User: The target is a disease resistance protein from Morus notabilis, possibly just one domain of it.

Target sequence: MPCLHSLKITKCHNLEKLPDFLQMTPLQNLSIKKSKILQRNVRKGTGKEWYKIFHVPNIQINKKYVQKNGVWIQKDESDDGETSSSE

Starting nanobody, numbered sequentially along the chain: QVQLVESGGGLVQAGGSLRLSCAASGRTSSINNMGWFRQAPGKEREFVAAIRWRGGDTYYADSVKGRFTISRDNAKNTVYLQMNSLKPEDTAVYYCAAYTYDYNPSGTVKYSLYWGQGTQVTVSS

Predicted complex (target, then binder):
């Protein structure tokens, strides 16, 4: 069965929202890099777009897992320094 | 490998309440999340609510926050949607969904999404 297993979103600086169909897509891996607006919008608890991707077993933001094998990875309190990319 | 059966739909007056149930059977040990979607006539299916099976984290669409509550009974492999303060715009077919993760010998996760048959909710003014 052909299906979308992986999605990479890179350097989409003005992208604010994800397609609604992702909620119904059996996506295995999601990677978001260098897309600051979207990264903010997909944060668990505060991001308006998190509900579209919480089901994805493997989620990386800038090469760091925020969810791996279905388990959410809690960040420490200094999350404001997470922009380690040299944009 | 997972069967989902919804119940609890019906006709209700605006401002009223309904409780939907979704019982899962089959390979239920692989369920990671369950949730509810809805589809009104002429519209695309949309997210309503979901609950993570372990830990119990809940997620809601903005249109239902504060009115709907999702819950689970793990012993019965059942998820519930308590719908309060119902509005005519809540009229839709409500579908149960189960998100399953299976680990294979290589340590990777096999993800699958299963759907129920749907149950009609009609909210009249």

The structures and binding outcomes discussed here are all computer predictions, not measurements.

True or false: D57E, in the binder's CDR2, would cost it some binding.

Reply: False; binding is predicted to be retained. D57 forms a salt bridge with target K44, and E57 keeps it while also resting against that lysine. The charge is the same, and the extra methylene seems to add little. The starting design remains the parent sequence.

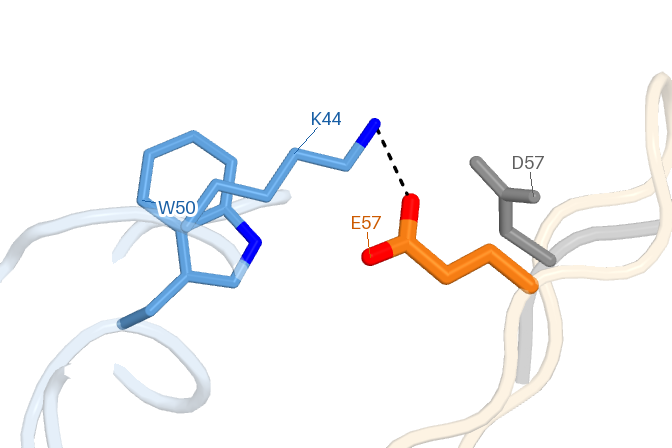
D57E near target K44 and W50, with the old side chain gray, the new one orange and target residues blue. Throughout, dashed lines are the polar contacts of just the one model drawn; a bond that most other predictions lack is treated as absent in the text.

User: Would Y99T, in CDR3, tighten or loosen the grip on the target?

Reply: Loosen it, according to the prediction. Y99 lies against target H55, and a short threonine probably cannot cover the histidine as a ring does. That explanation is tentative, because this variant has no reliably modelled binding position. Y99 stays.

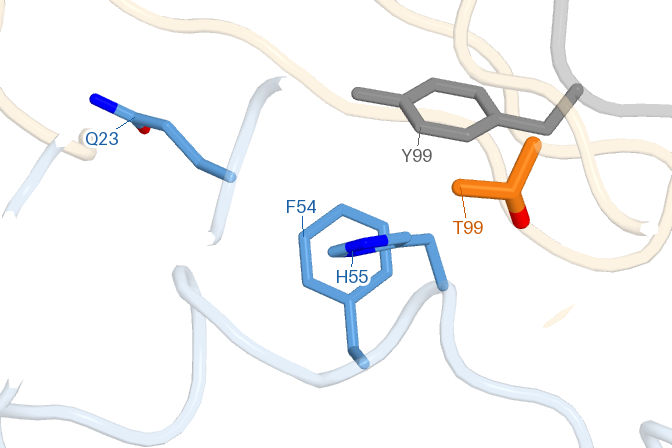
Y99T with target Q23, F54 and H55.

User: How does Y111M, also in CDR3, stack up against the parent sequence?

Reply: Ahead of it in predicted binding. Y111 touches target P26 and H55. M111 keeps both contacts, reaches target P57, and hydrogen bonds through its own backbone to target Q28. A slimmer, flexible side chain may let the loop settle closer. Y111M joins the parent sequence.

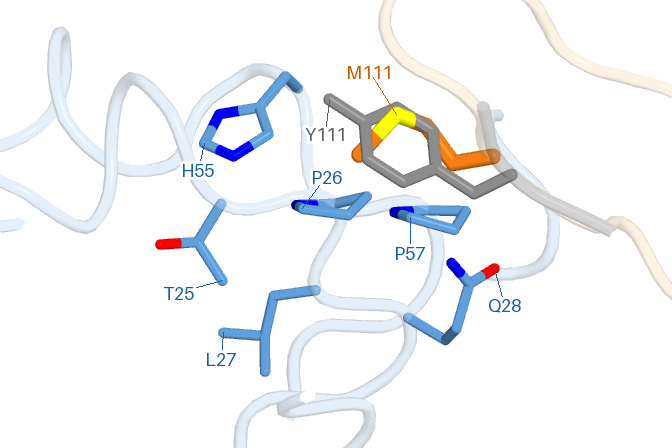
Y111M among target P26, Q28, H55 and P57.

User: I'm tempted to drop G107A from the panel. Would that mean missing a better binder?

Reply: No, it is expected to bind about the same. Glycine and alanine at this CDR3 position both only graze target N69, so the added methyl has little to work with. G107 stays.

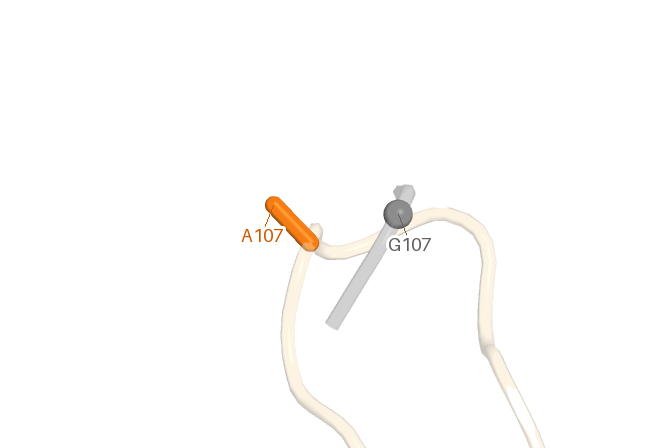
G107A, with no target residue near enough to be drawn.

User: Does Y99F reduce the binder's affinity?

Reply: No, predicted affinity increases. In the current parent sequence, Y99 lies against target H55 and hydrogen bonds to the backbone of target Q23. F99 gives up that bond but keeps the histidine contact. The ring appears to be what matters, and the hydroxyl may cost more to strip of water than its bond repays. Y99F is carried forward.

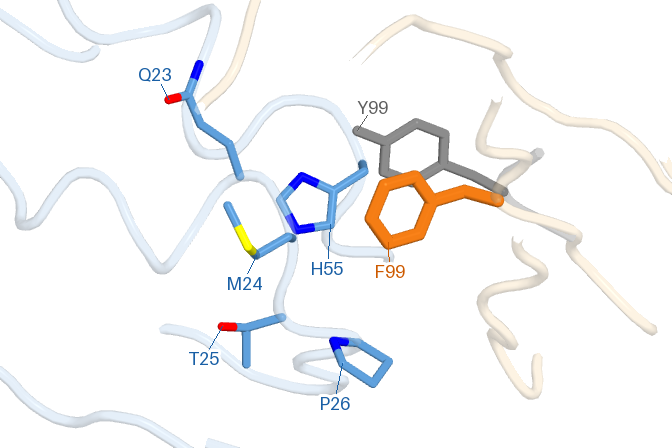
Y99F beside target Q23, P26 and H55.

User: True or false: with Y111M and Y99F in place, D57E would cost some binding.

Reply: False; modelled binding is again about level. D57 now has no lasting target contact, while the longer E57 reaches target K44 to form a salt bridge. Such pairs often yield little when water competes for both charges, which may apply here. D57 is kept.

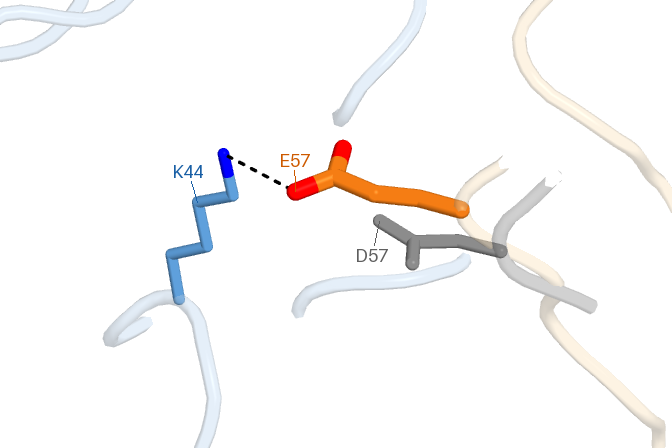
D57E and target K44.

User: Would N32S, in CDR1, tighten or loosen the grip?

Reply: Neither, going by the prediction. N32 only brushes target H55, and the shorter S32 makes no consistent contact, so there is little to lose. Binder R52 gains a hydrogen bond to target Q67 without shifting the outcome. The parent sequence is unchanged.

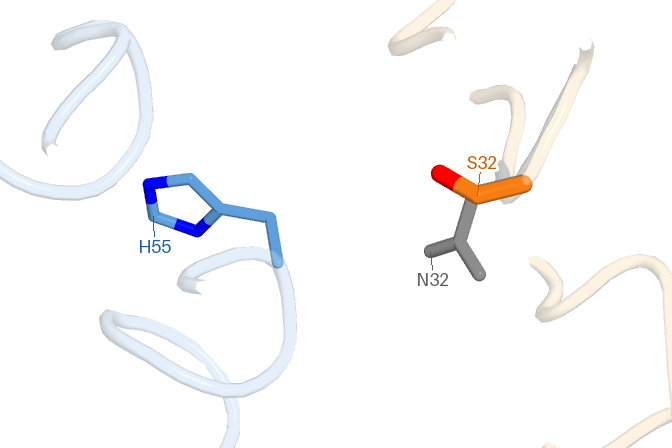
N32S near target H55.

User: How does F99N compare with the parent sequence?

Reply: It falls behind in computed binding. F99 rests against target H55, whereas N99 hardly reaches it. With threonine also faring poorly, the likely lesson is that this site needs a broad ring and that small polar side chains leave it underfilled. F99 stays.

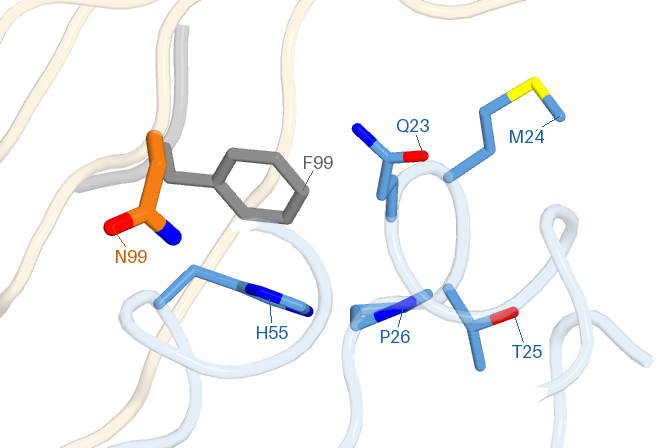
F99N with target Q23, P26 and H55.

User: If I leave out Y59M, in CDR2, do I miss a better binder?

Reply: No, drop it; predicted binding declines. Y59 sits against the target's aromatic cluster of W50, Y51 and F54. M59 touches the same three, so the contacts alone don't explain the loss. A flat, rigid ring may fit them more snugly than a flexible chain. Y59 is retained.

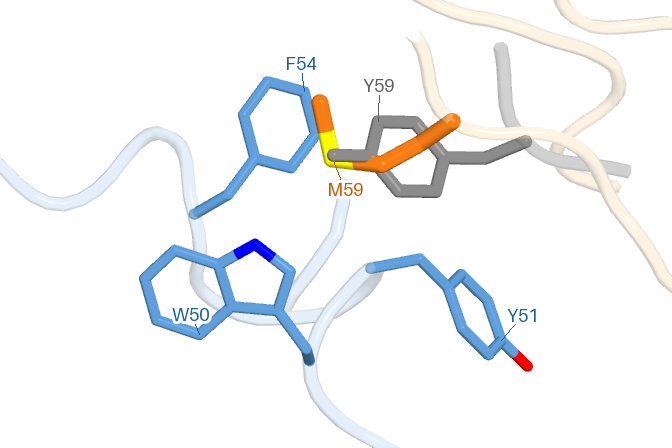
Y59M against target W50, Y51 and F54.

User: Does K110L, in CDR3, reduce affinity?

Reply: No, computed affinity seems steady. Both lysine and leucine just skim target Q28, so trading a charge for a hydrophobic group apparently matters little at this fringe. K110 remains.

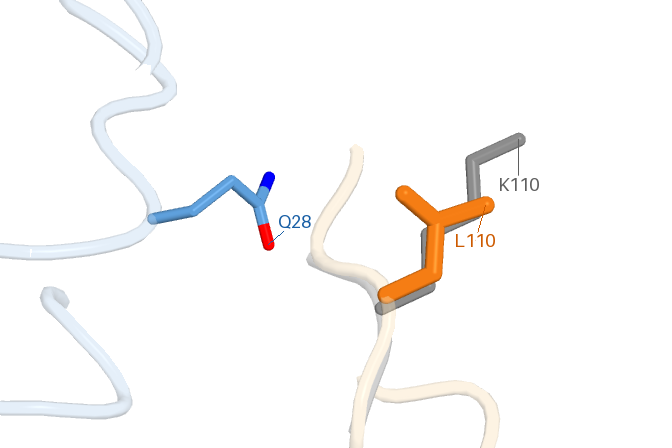
K110L near target Q28.

User: True or false: Y59H would cost the binder some binding.

Reply: True, binding is predicted to fall. H59 still touches target Y51 and F54 but loses tyrosine's contact with target W50. Binder R52 also ends up near target K44, bringing two positive charges together. Since methionine falls short too, the cluster seems to prefer a large aromatic ring. Y59 stays.

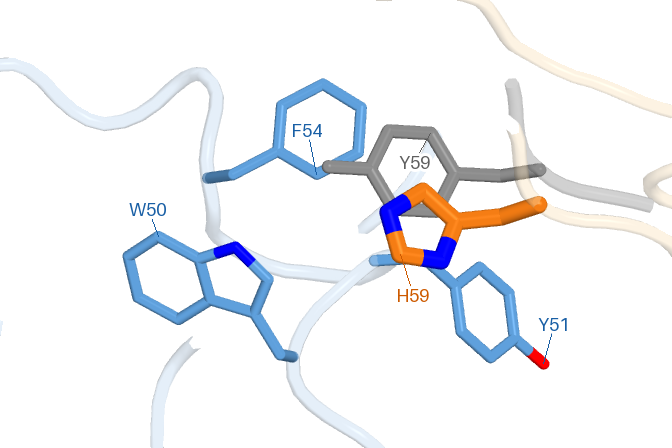
Y59H beside target W50, Y51 and F54.

User: Would T108S, in CDR3, tighten or loosen the hold?

Reply: Most likely neither, as modelled. Threonine and serine each make only glancing contact with target N69, so the methyl that distinguishes them seems dispensable. The parent sequence keeps T108.

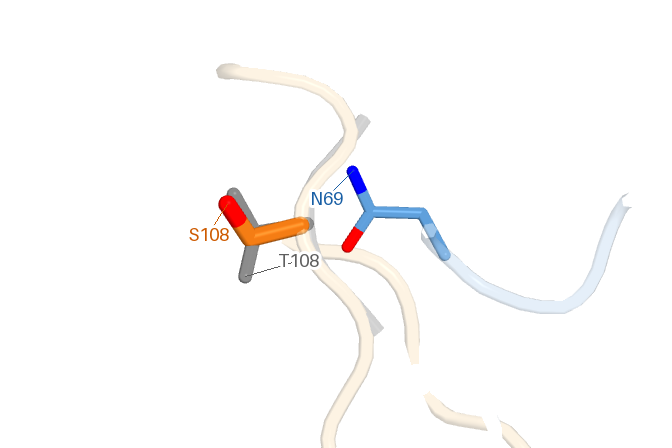
T108S near target N69.

User: How does a variant with both R54G in CDR2 and Y101D in CDR3 stack up?

Reply: Far behind the parent sequence in predicted binding. Binder position 54 has no stable target contact as either residue. Y101, however, hydrogen bonds to the backbone of target H55 and lies against target P57 and G70, and the short, charged D101 loses all of this. A new bond from binder R52 to the backbone of target G70 does not compensate. Y101D is the likelier cause, though neither mutation is tested alone. Both are discarded.

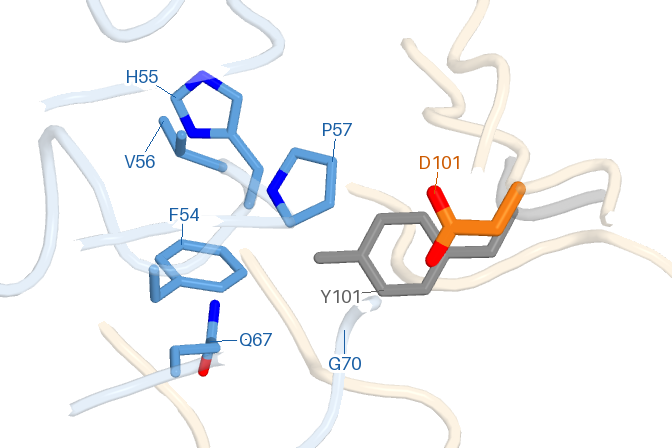
Y101D with target H55, P57 and G70.

User: Suppose I skip V109Q, in CDR3. Would I miss a better binder?

Reply: No, binding is expected to decline. V109 nestles against target P57 and N69, and its backbone hydrogen bonds to N69. Q109 trades these for a backbone bond to target Q28.

The effects spread: binder Y101 loses its bond to target H55 and its contact with G70, and binder Y103 loses its bond to target N69. Binder R52 gains a bond to target Q67, and F99 reaches target T25 and P26, but these fall short. The compact valine probably holds CDR3 in place, and it stays.

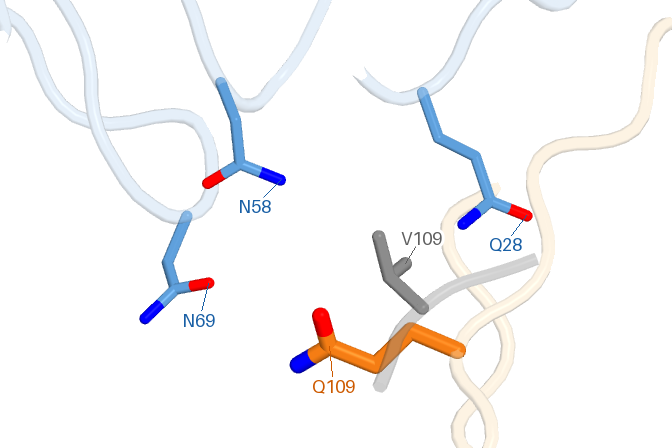
V109Q with target Q28, N58 and N69, the old binder overlaid on the new pose.

User: Does L113V, in CDR3, lower affinity?

Reply: No, predicted affinity holds steady. L113 touches target M24 and P26, while the shorter V113 reaches only P26. Other binder residues also cover that methionine, which may soften the loss. L113 is kept.

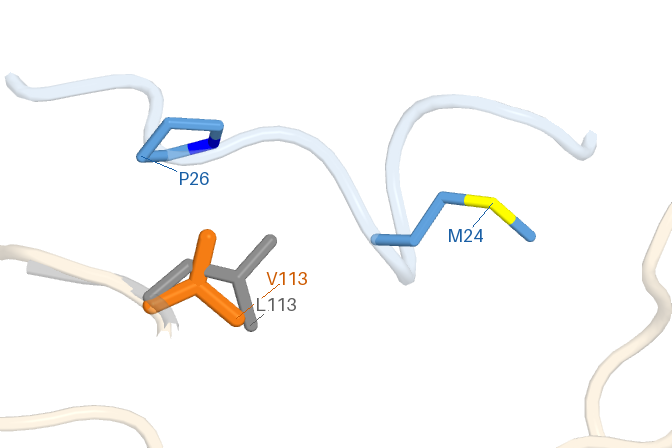
L113V beside target M24 and P26.

User: True or false: R52K in CDR2 together with M111N in CDR3 would cost some binding.

Reply: False; the variant is predicted to gain binding. R52 hydrogen bonds to the backbone of target F54, whereas K52 leans against that residue instead. N111 keeps methionine's contacts with target P26 and P57 and the backbone bond to Q28. Where M111 simply touches target L27 and H55, N111 hydrogen bonds to both their backbones. Binder F99 also gains contact with target P26.

An amide can both donate and accept hydrogen bonds, so it plausibly suits this exposed backbone, but neither mutation can be credited alone. Both enter the parent sequence.

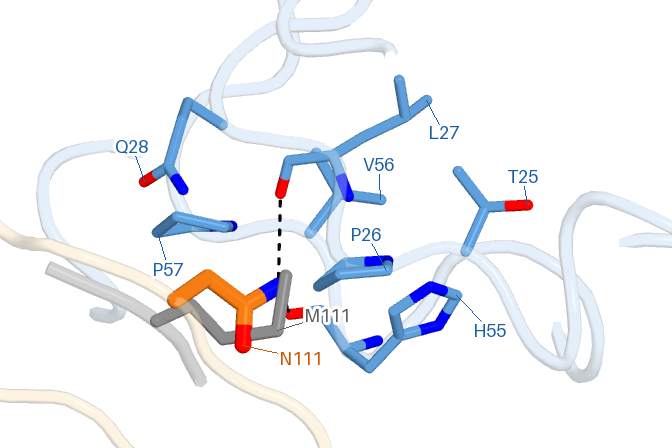
M111N among target P26, L27, Q28, H55 and P57.

User: Which design is best overall?

Reply: That latest variant, which differs from the start by R52K, Y99F and Y111N. It is predicted to bind far better than the starting nanobody, with a confidently modelled interface.

Its sequence: QVQLVESGGGLVQAGGSLRLSCAASGRTSSINNMGWFRQAPGKEREFVAAIKWRGGDTYYADSVKGRFTISRDNAKNTVYLQMNSLKPEDTAVYYCAAFTYDYNPSGTVKNSLYWGQGTQVTVSS

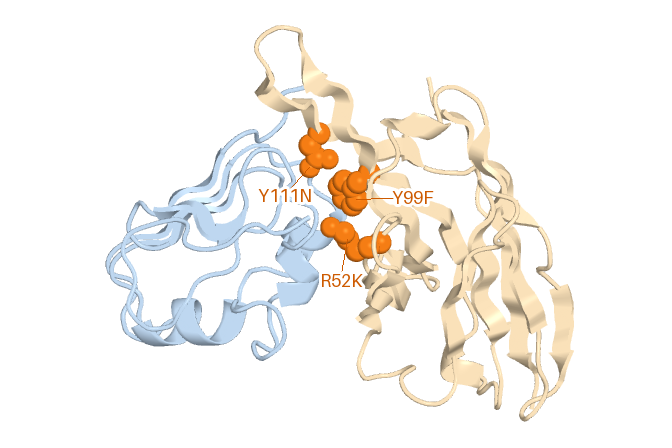
The whole final complex, with the target pale blue, the binder pale orange and side chains that differ from the start as orange spheres.

User: What does this target want from a binder?

Reply: The predictions favor large rings at three binder positions: phenylalanine at 99 against target H55 and P26, tyrosine at 59 on target W50, Y51 and F54, and probably tyrosine at 101, bonding to the backbone of target H55. They also favor a compact valine at 109 against target P57 and N69. At 111, methionine beats tyrosine, and asparagine bonding to the target's backbone does better still when paired with K52.

Binder F37, R45, F47 and W115 cover the patch around target Q23 and M24, N33 and A50 touch target F54, and Y103 bonds to target N69, though none of these is varied.

The predictions argue against small polar residues at 99, methionine or histidine at 59, glutamine at 109, and the R54G and Y101D pair. The mutations tried at 32, 57, 107, 108, 110 and 113 make little computed difference.